Q: Which surface of the target does the binder cover?

A: A patch of helices and adjoining loops on an IrrE N-terminal-like domain-containing protein from Limosilactobacillus. The binder is a nanobody. All structures and binding changes here come from computer prediction, not measurement.

Q: The target sequence is: MDVHNIVKQLNISVHYIDMEKPGYATISADKQLKFVFVSNRYPARVQKVTLIHELEHIAKQSGQTALYNATVSARLKMESEINRCVVYELVDDYIKHTGIEPENINYVDFMQLNYISSDYELVVKKTIKNYK

The starting nanobody, numbered sequentially rather than by an antibody scheme, is: QVQLQESGGGLVQAGGSLRLSCAASGTLSGLNLMGWYRQAPGKERELVASIFTTGRINYADSVKGRFTISRDNAKNTVYLQMNSLKPEDTAVYYCAVVQRRTGPTPGYYKYWGQGTQVTVSS

Computed backbone of the complex, before any changes:
């Protein structure tokens, strides 16, 4: 289930506005009107993370367990994808600064130099293997 | 913040040998990569050989079997033994150190020496 479907099922109005706070949500007292406001001052990836965190808050309050679980799953998937992008940028910078060809990169050296947790070993190996 | 001093370049006949040295001073991290890069006229600078503080080595394919890199971590000094030199090895050889930036900004610091000329005559 993607973010757009979650917004639809929670019956949320999403608004992108110019504000300092990254986002907030408000729910009417009768719970019929639900709003999420996301600041357009931040990069697109920050806006996406902000939105899913506000949706999770509303989904938790809704009492709909299946929809809450789907929202948590979507957040974890999105956070995993953002982490993959960060690892890719680090690999790209490593190649540019060292001149080591991708097929010759030792993932242990890469992870140690960048202080990357062993939890990301598989993401790192895959990112190096697929580097273009 | 890191300063590099190369030595050992010069003119040599094909088939000959040279030994390059590079001493690093300043603030080095406990885990860093030292290496040699070369740039021939009209060409891009390329990796020749590199060695981590852990001892792990990388060579360019064009120099494997002919060049040997080593380092002395206590002296922060890297060495390149170049044997069986060919005219195509003619270039300016630069020492470099690559280490991770400290602080919140991701990335690397890369420091270069001034370079030392290696000329291999036929």

Each step alters the template, meaning the best design so far. What does the nanobody substitution L33N in CDR1 do?

A: The starting design has no reliable pose, so L33 has no known partner. Computed binding goes down. The variant has no reliable pose either, leaving no contacts to explain why.

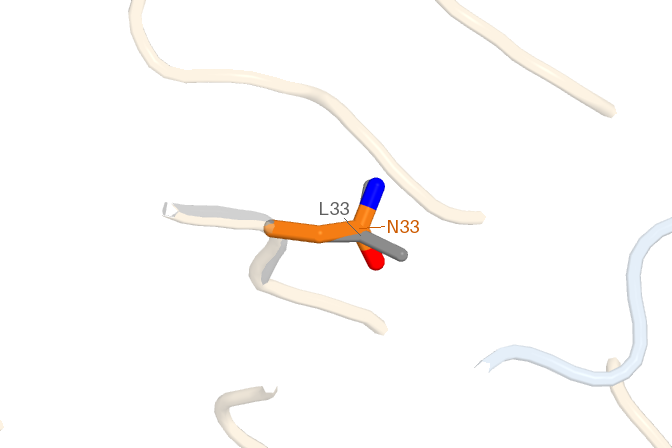
L33N, with no target residue near enough to draw; close-ups show old side chains in gray, new ones in orange and target residues in blue. Each close-up shows one of several predicted models, with close polar atoms joined by dashes; only those that persist from model to model count as bonds in the text.

Q: What about F52D with N58D, in CDR2?

A: Neither old residue has a defined contact. The pair scores below the template. The placement stays uncertain, so the added negative charges cannot be tied to any part of the target.

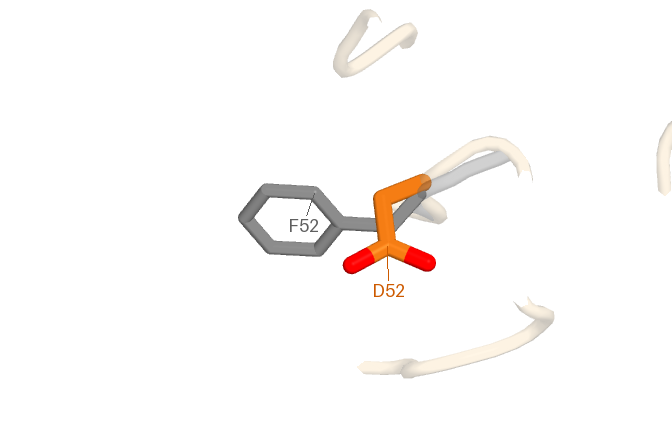
F52D, with no target residue near enough to draw.

Q: And S50R with R56M, in the same loop?

A: Their partners are likewise unknown. Moving the positive charge this way is computed to be unfavorable, and again there is no dependable pose to interpret. The starting design remains the template.

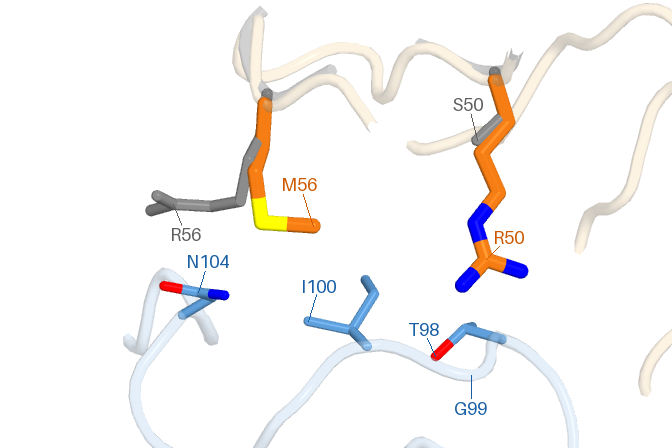
R56M and S50R with target residues T98, G99, I100 and N104.

Q: What happens with Y108L, in CDR3?

A: Y108 has no assignable contact. The variant is predicted to bind much more tightly and becomes the template. A clear pose appears, with L108 against the target's Y94, H97 and L113 and its backbone hydrogen bonded to that histidine. Leucine probably fits a hydrophobic hollow too tight for tyrosine, letting the backbone approach.

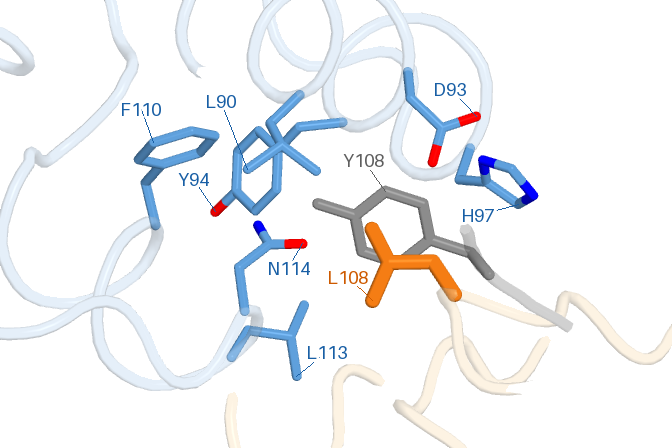
Y108L among target residues including D93, Y94, H97 and L113.

Q: Next, N58M with L108F?

A: N58 rests on the target's I100, and L108 occupies the hollow just described. Computed binding falls sharply, and the pose becomes unreliable. A ring at 108 may crowd the site, as suspected for tyrosine, though M58 could contribute.

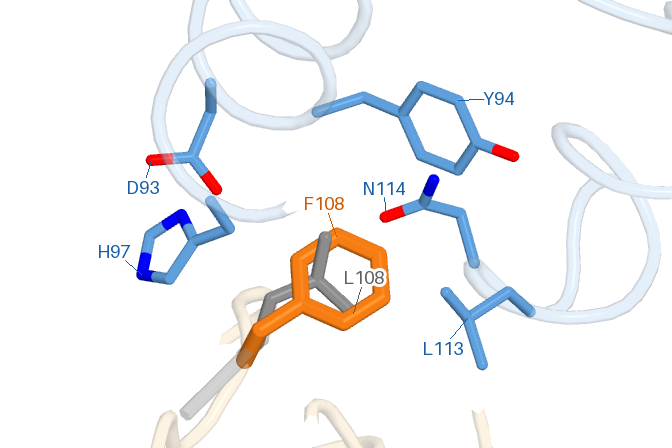
L108F with target residues D93, Y94, H97, L113 and N114.

Q: How do L33Y and R100L fare?

A: L33 lies against the target's T98, and R100 against the target's N114 and Y115. The pair scores far below the template, with no convincing placement. Leucine may lack the reach and polar tip that suit arginine to those neighbors, but the two substitutions cannot be separated.

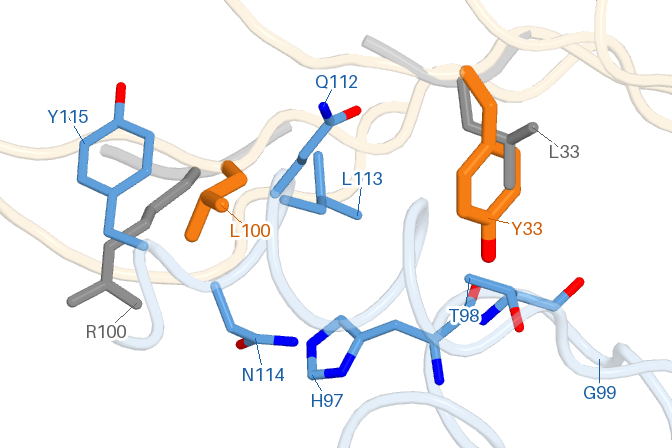
R100L and L33Y near target residues including T98, N114 and Y115.

Q: What about L33W with P106L?

A: L33 contacts the target's T98, while P106 has no consistent partner. Computed binding goes up, and both enter the template. W33 hydrogen bonds to the target's Y94 and covers its T98 and I100, and L106 grazes the target's V86 and L90. Elsewhere, F52 replaces L31 against the target's L113, and the L108 backbone gains a bond to the target's D93. The larger ring may help, or removing proline may let CDR3 settle.

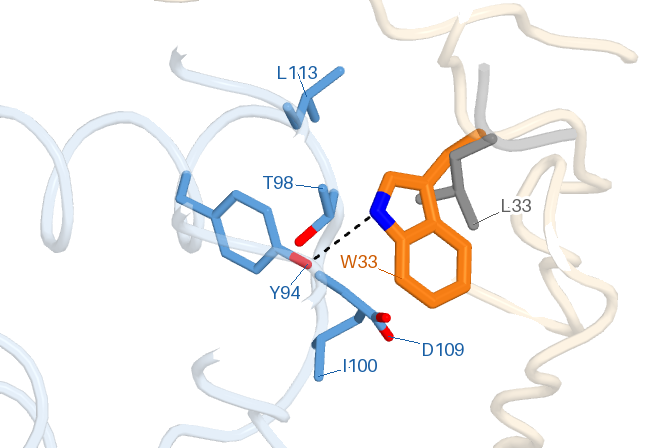
L33W with target residues Y94, T98, I100, D109 and L113.

Q: Then T54S with L108I?

A: T54 only brushes the target's D109 and Q112. L108 sits in its hollow, with backbone bonds to the target's D93 and H97. The result is computed to be strongly unfavorable, and the pose is no longer dependable. Isoleucine branches next to the backbone and might disturb those bonds, although T54S is not cleared.

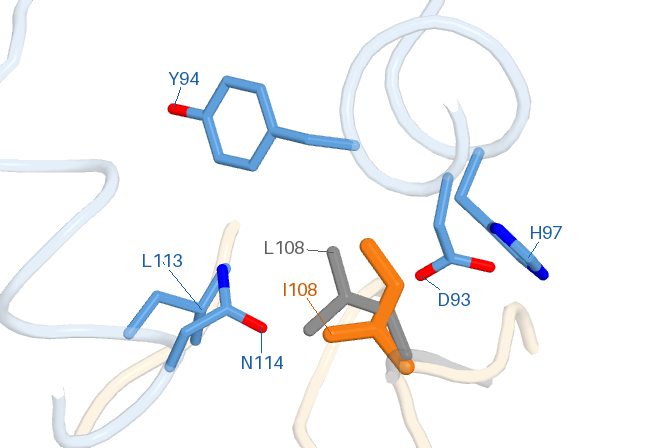
L108I with target residues D93, Y94, H97, L113 and N114.

Q: And R56H with L108Q?

A: R56 lies along the target's N106 and forms a salt bridge with its D109; L108 is placed as before. This variant is predicted to bind far more weakly and has no trustworthy pose. A polar amide plausibly suits the hollow poorly, but the salt-bridging arginine goes at the same time.

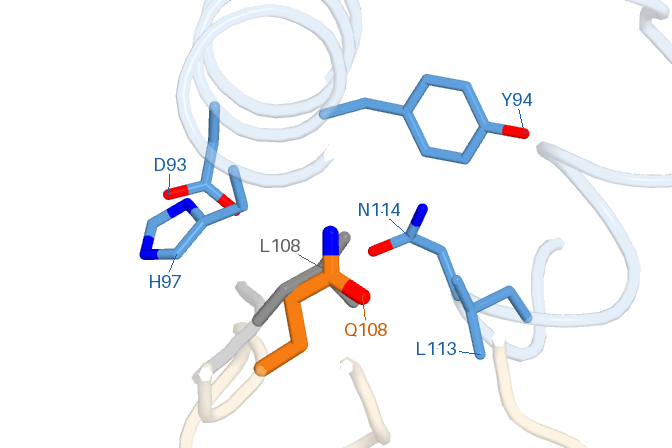
L108Q with target residues D93, Y94, H97, L113 and N114.

Q: What do W33R and V98N do?

A: W33 spans the target's Y94, T98 and I100, and V98 leans on the target's H97. Computed binding drops steeply, and no clear pose survives. Both substitutions put polar groups where hydrophobic side chains pack, so either may be costly to bury.

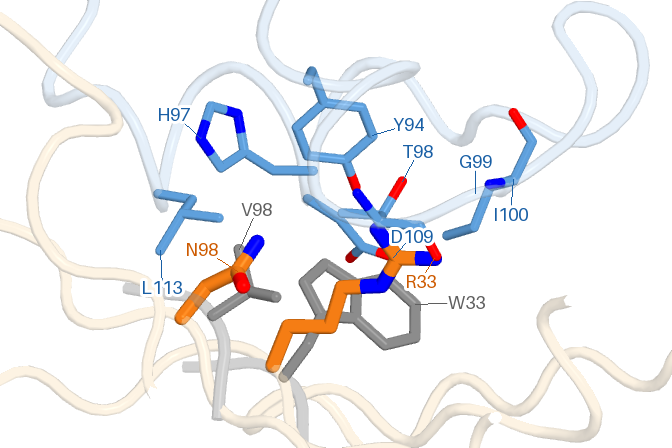
W33R and V98N near target residues including Y94, H97, T98 and I100.

Q: How about S50D with F52W?

A: S50 just reaches the target's I100, and F52 sits against the target's D109 and L113. Together they score far below the template, and the placement becomes uncertain. A charge beside isoleucine could be to blame, as could a ring too large for the space.

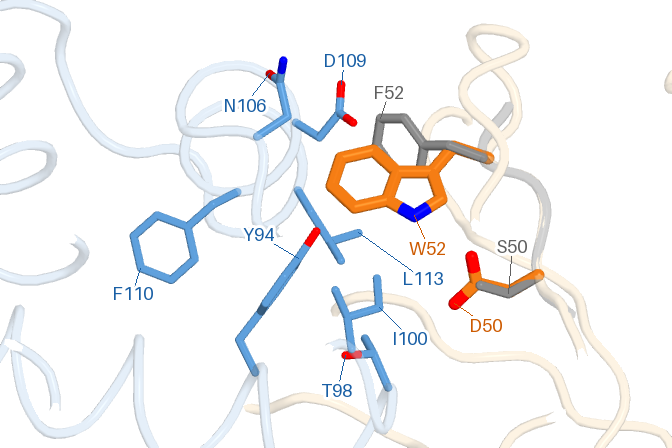
F52W and S50D near target residues including I100, D109 and L113.

Q: What does L31I do alone?

A: L31 contacts the target's Q112. Isoleucine is computed to be unfavorable, so leucine stays. I31 keeps that contact and adds the target's L113, while F52 also reaches the target's Q112. These gains do not explain the decline, and they show that extra contacts need not raise predicted binding.

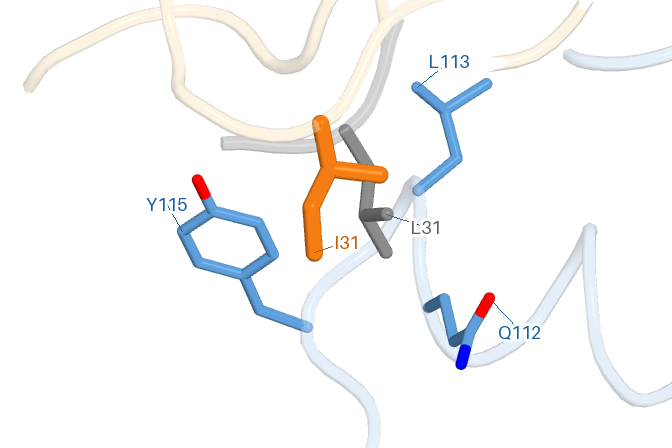
L31I with target residues Q112, L113 and Y115.

Q: What about W33L, restoring the original residue, with S50G?

A: W33 bonds to the target's Y94 and covers its T98 and I100, the last of which S50 skims. The pair scores above the template and replaces it. L33 keeps only the target's T98, G50 has no steady partner, and F52 leaves the target's L113. However, S29 and the L31 backbone now hydrogen bond to the target's Y115, and L31 also packs against it. Smaller side chains may let CDR1 settle there. Evidently the tryptophan is dispensable in this setting.

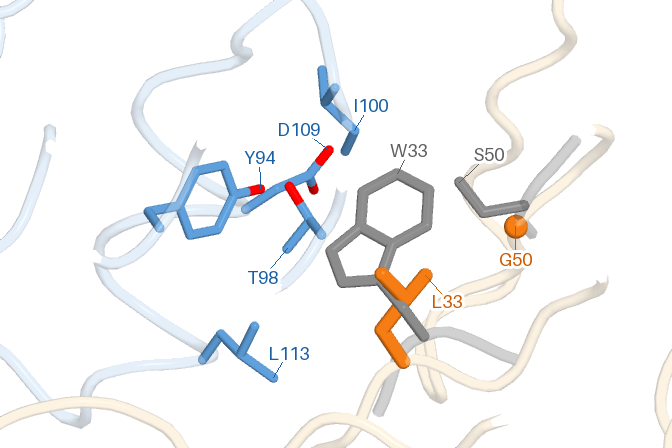
W33L and S50G with target residues Y94, T98, I100, D109 and L113.

Q: Next, S29F with F52L?

A: S29 bonds to the target's Y115, and F52 lies on the target's I100 and D109. Computed binding goes down a long way. F29 only grazes that tyrosine, and L52 keeps just the aspartate. L31 loses its backbone bond, and L33 parts from the target's T98. A rigid ring at 29 may displace CDR1, or leucine may underfill the space at 52.

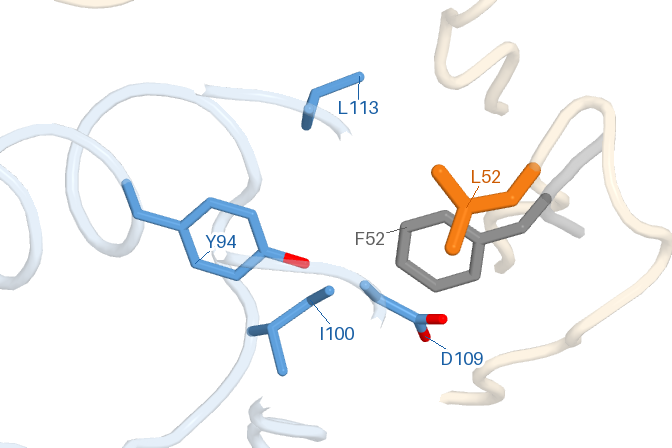
F52L with target residues Y94, I100, D109 and L113.

Q: And F52L with L108Y instead?

A: F52 has those same partners. L108 contacts the target's Y94, H97, L113 and N114, with its backbone bonds intact. The variant is predicted to bind much more weakly and cannot be placed with confidence. Since the previous L52 variant keeps a pose and the starting design with Y108 lacks one, tyrosine is the likelier cause of that loss.

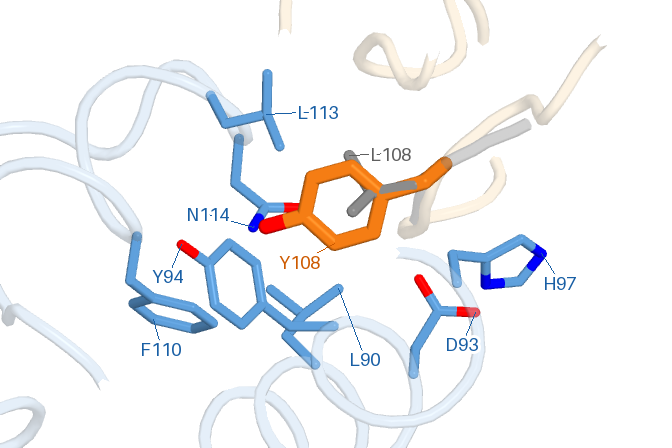
L108Y among target residues including Y94, H97, L113 and N114.

Q: What happens with N32Y and L33T?

A: N32 lightly touches the target's L113, and L33 meets the target's T98. The combination is computed to be very unfavorable, leaving no reliable pose. Tyrosine may distort CDR1, or threonine may offer too little hydrophobic surface.

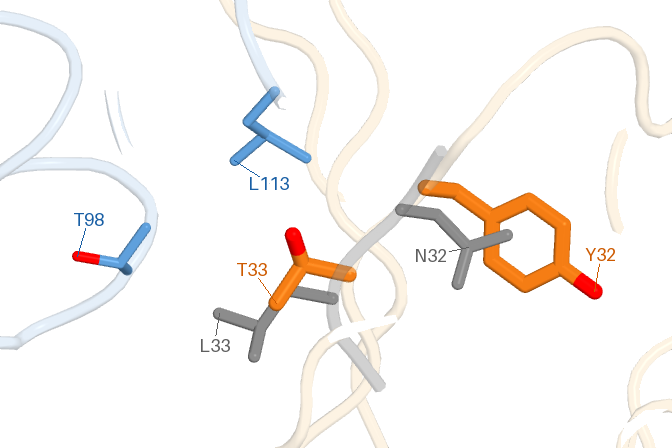
L33T and N32Y with target residues T98 and L113.

Q: And N32V by itself?

A: N32 again has only its faint contact with the target's L113. Valine scores far below the template. The nanobody shifts, with V32 brushing the target's Y94 and L113. F52 gains that tyrosine and T54 bonds to the target's D109, but CDR1 loses its hydrogen bonds to the target's Y115 and its contact with the target's Q112. Asparagine probably matters by shaping the loop, which would also fit the N32Y result.

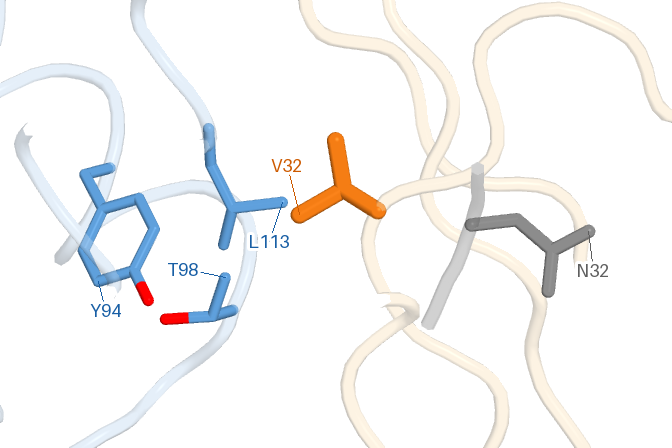
N32V with target residues Y94, T98 and L113.

Q: What about S29M with R56S?

A: S29 bonds to the target's Y115, and R56 contacts the target's N106 and forms the salt bridge with its D109. Computed binding goes up, and both are kept. M29 only skims the tyrosine, S56 hydrogen bonds to the aspartate, and L33 and F52 both gain the target's L113. The shorter serine may let the surfaces close up, though neither substitution is isolated. Neither the salt bridge nor the bond from S29 appears essential.

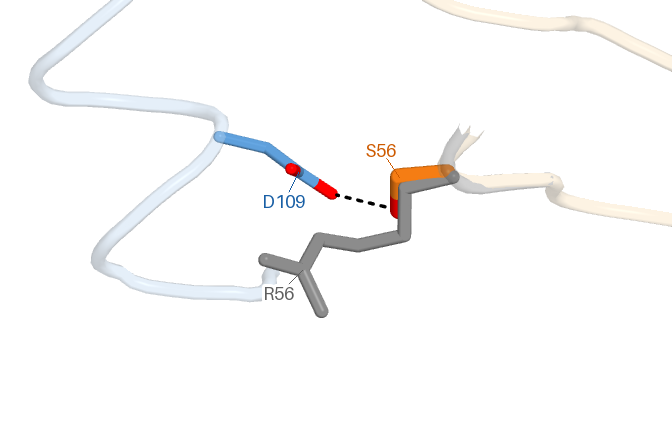
R56S with target residue D109.

Q: Which design is best overall?

A: That last one, carrying S29M, S50G, R56S, P106L and Y108L. It scores far above the start, and its interface is predicted with confidence. Its sequence is: QVQLQESGGGLVQAGGSLRLSCAASGTLMGLNLMGWYRQAPGKERELVAGIFTTGSINYADSVKGRFTISRDNAKNTVYLQMNSLKPEDTAVYYCAVVQRRTGPTLGLYKYWGQGTQVTVSS

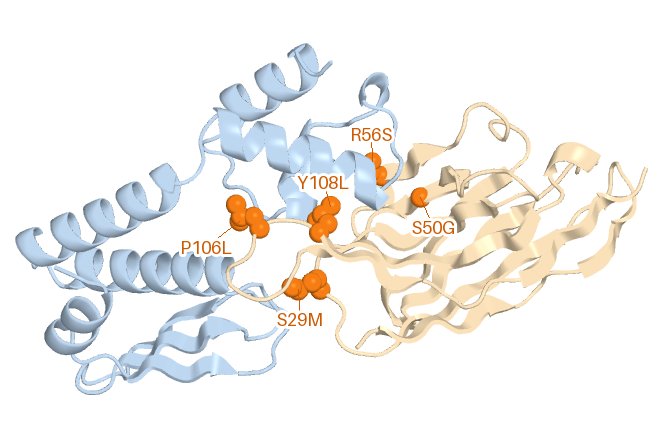
The final complex, with the target pale blue, the nanobody pale orange and side chains that differ from the start as orange spheres.

Q: What does this target want from a binder?

A: Above all, the predictions favor leucine at nanobody position 108, nestled among the target's Y94, H97 and L113, with backbone bonds to the target's D93 and H97. V98 and K110 flank that histidine.

Around this center they favor hydrophobic packing, with L33 on the target's T98 and L113, and F52 on its I100 and L113. Framework residues Y37 and L47, along with N58, cover the target's T98 to I100 stretch. At the edges, L31 and R100 meet the target's Y115, and a small hydrogen-bonding residue at 56 suffices for the target's D109.

The predictions disfavor tyrosine at 108, isoleucine at 31 and valine at 32, where asparagine seems to hold the loop. With less certainty, because those substitutions come in pairs, they also argue against other replacements for L108, replacing F52, and putting charge at 33 or 50.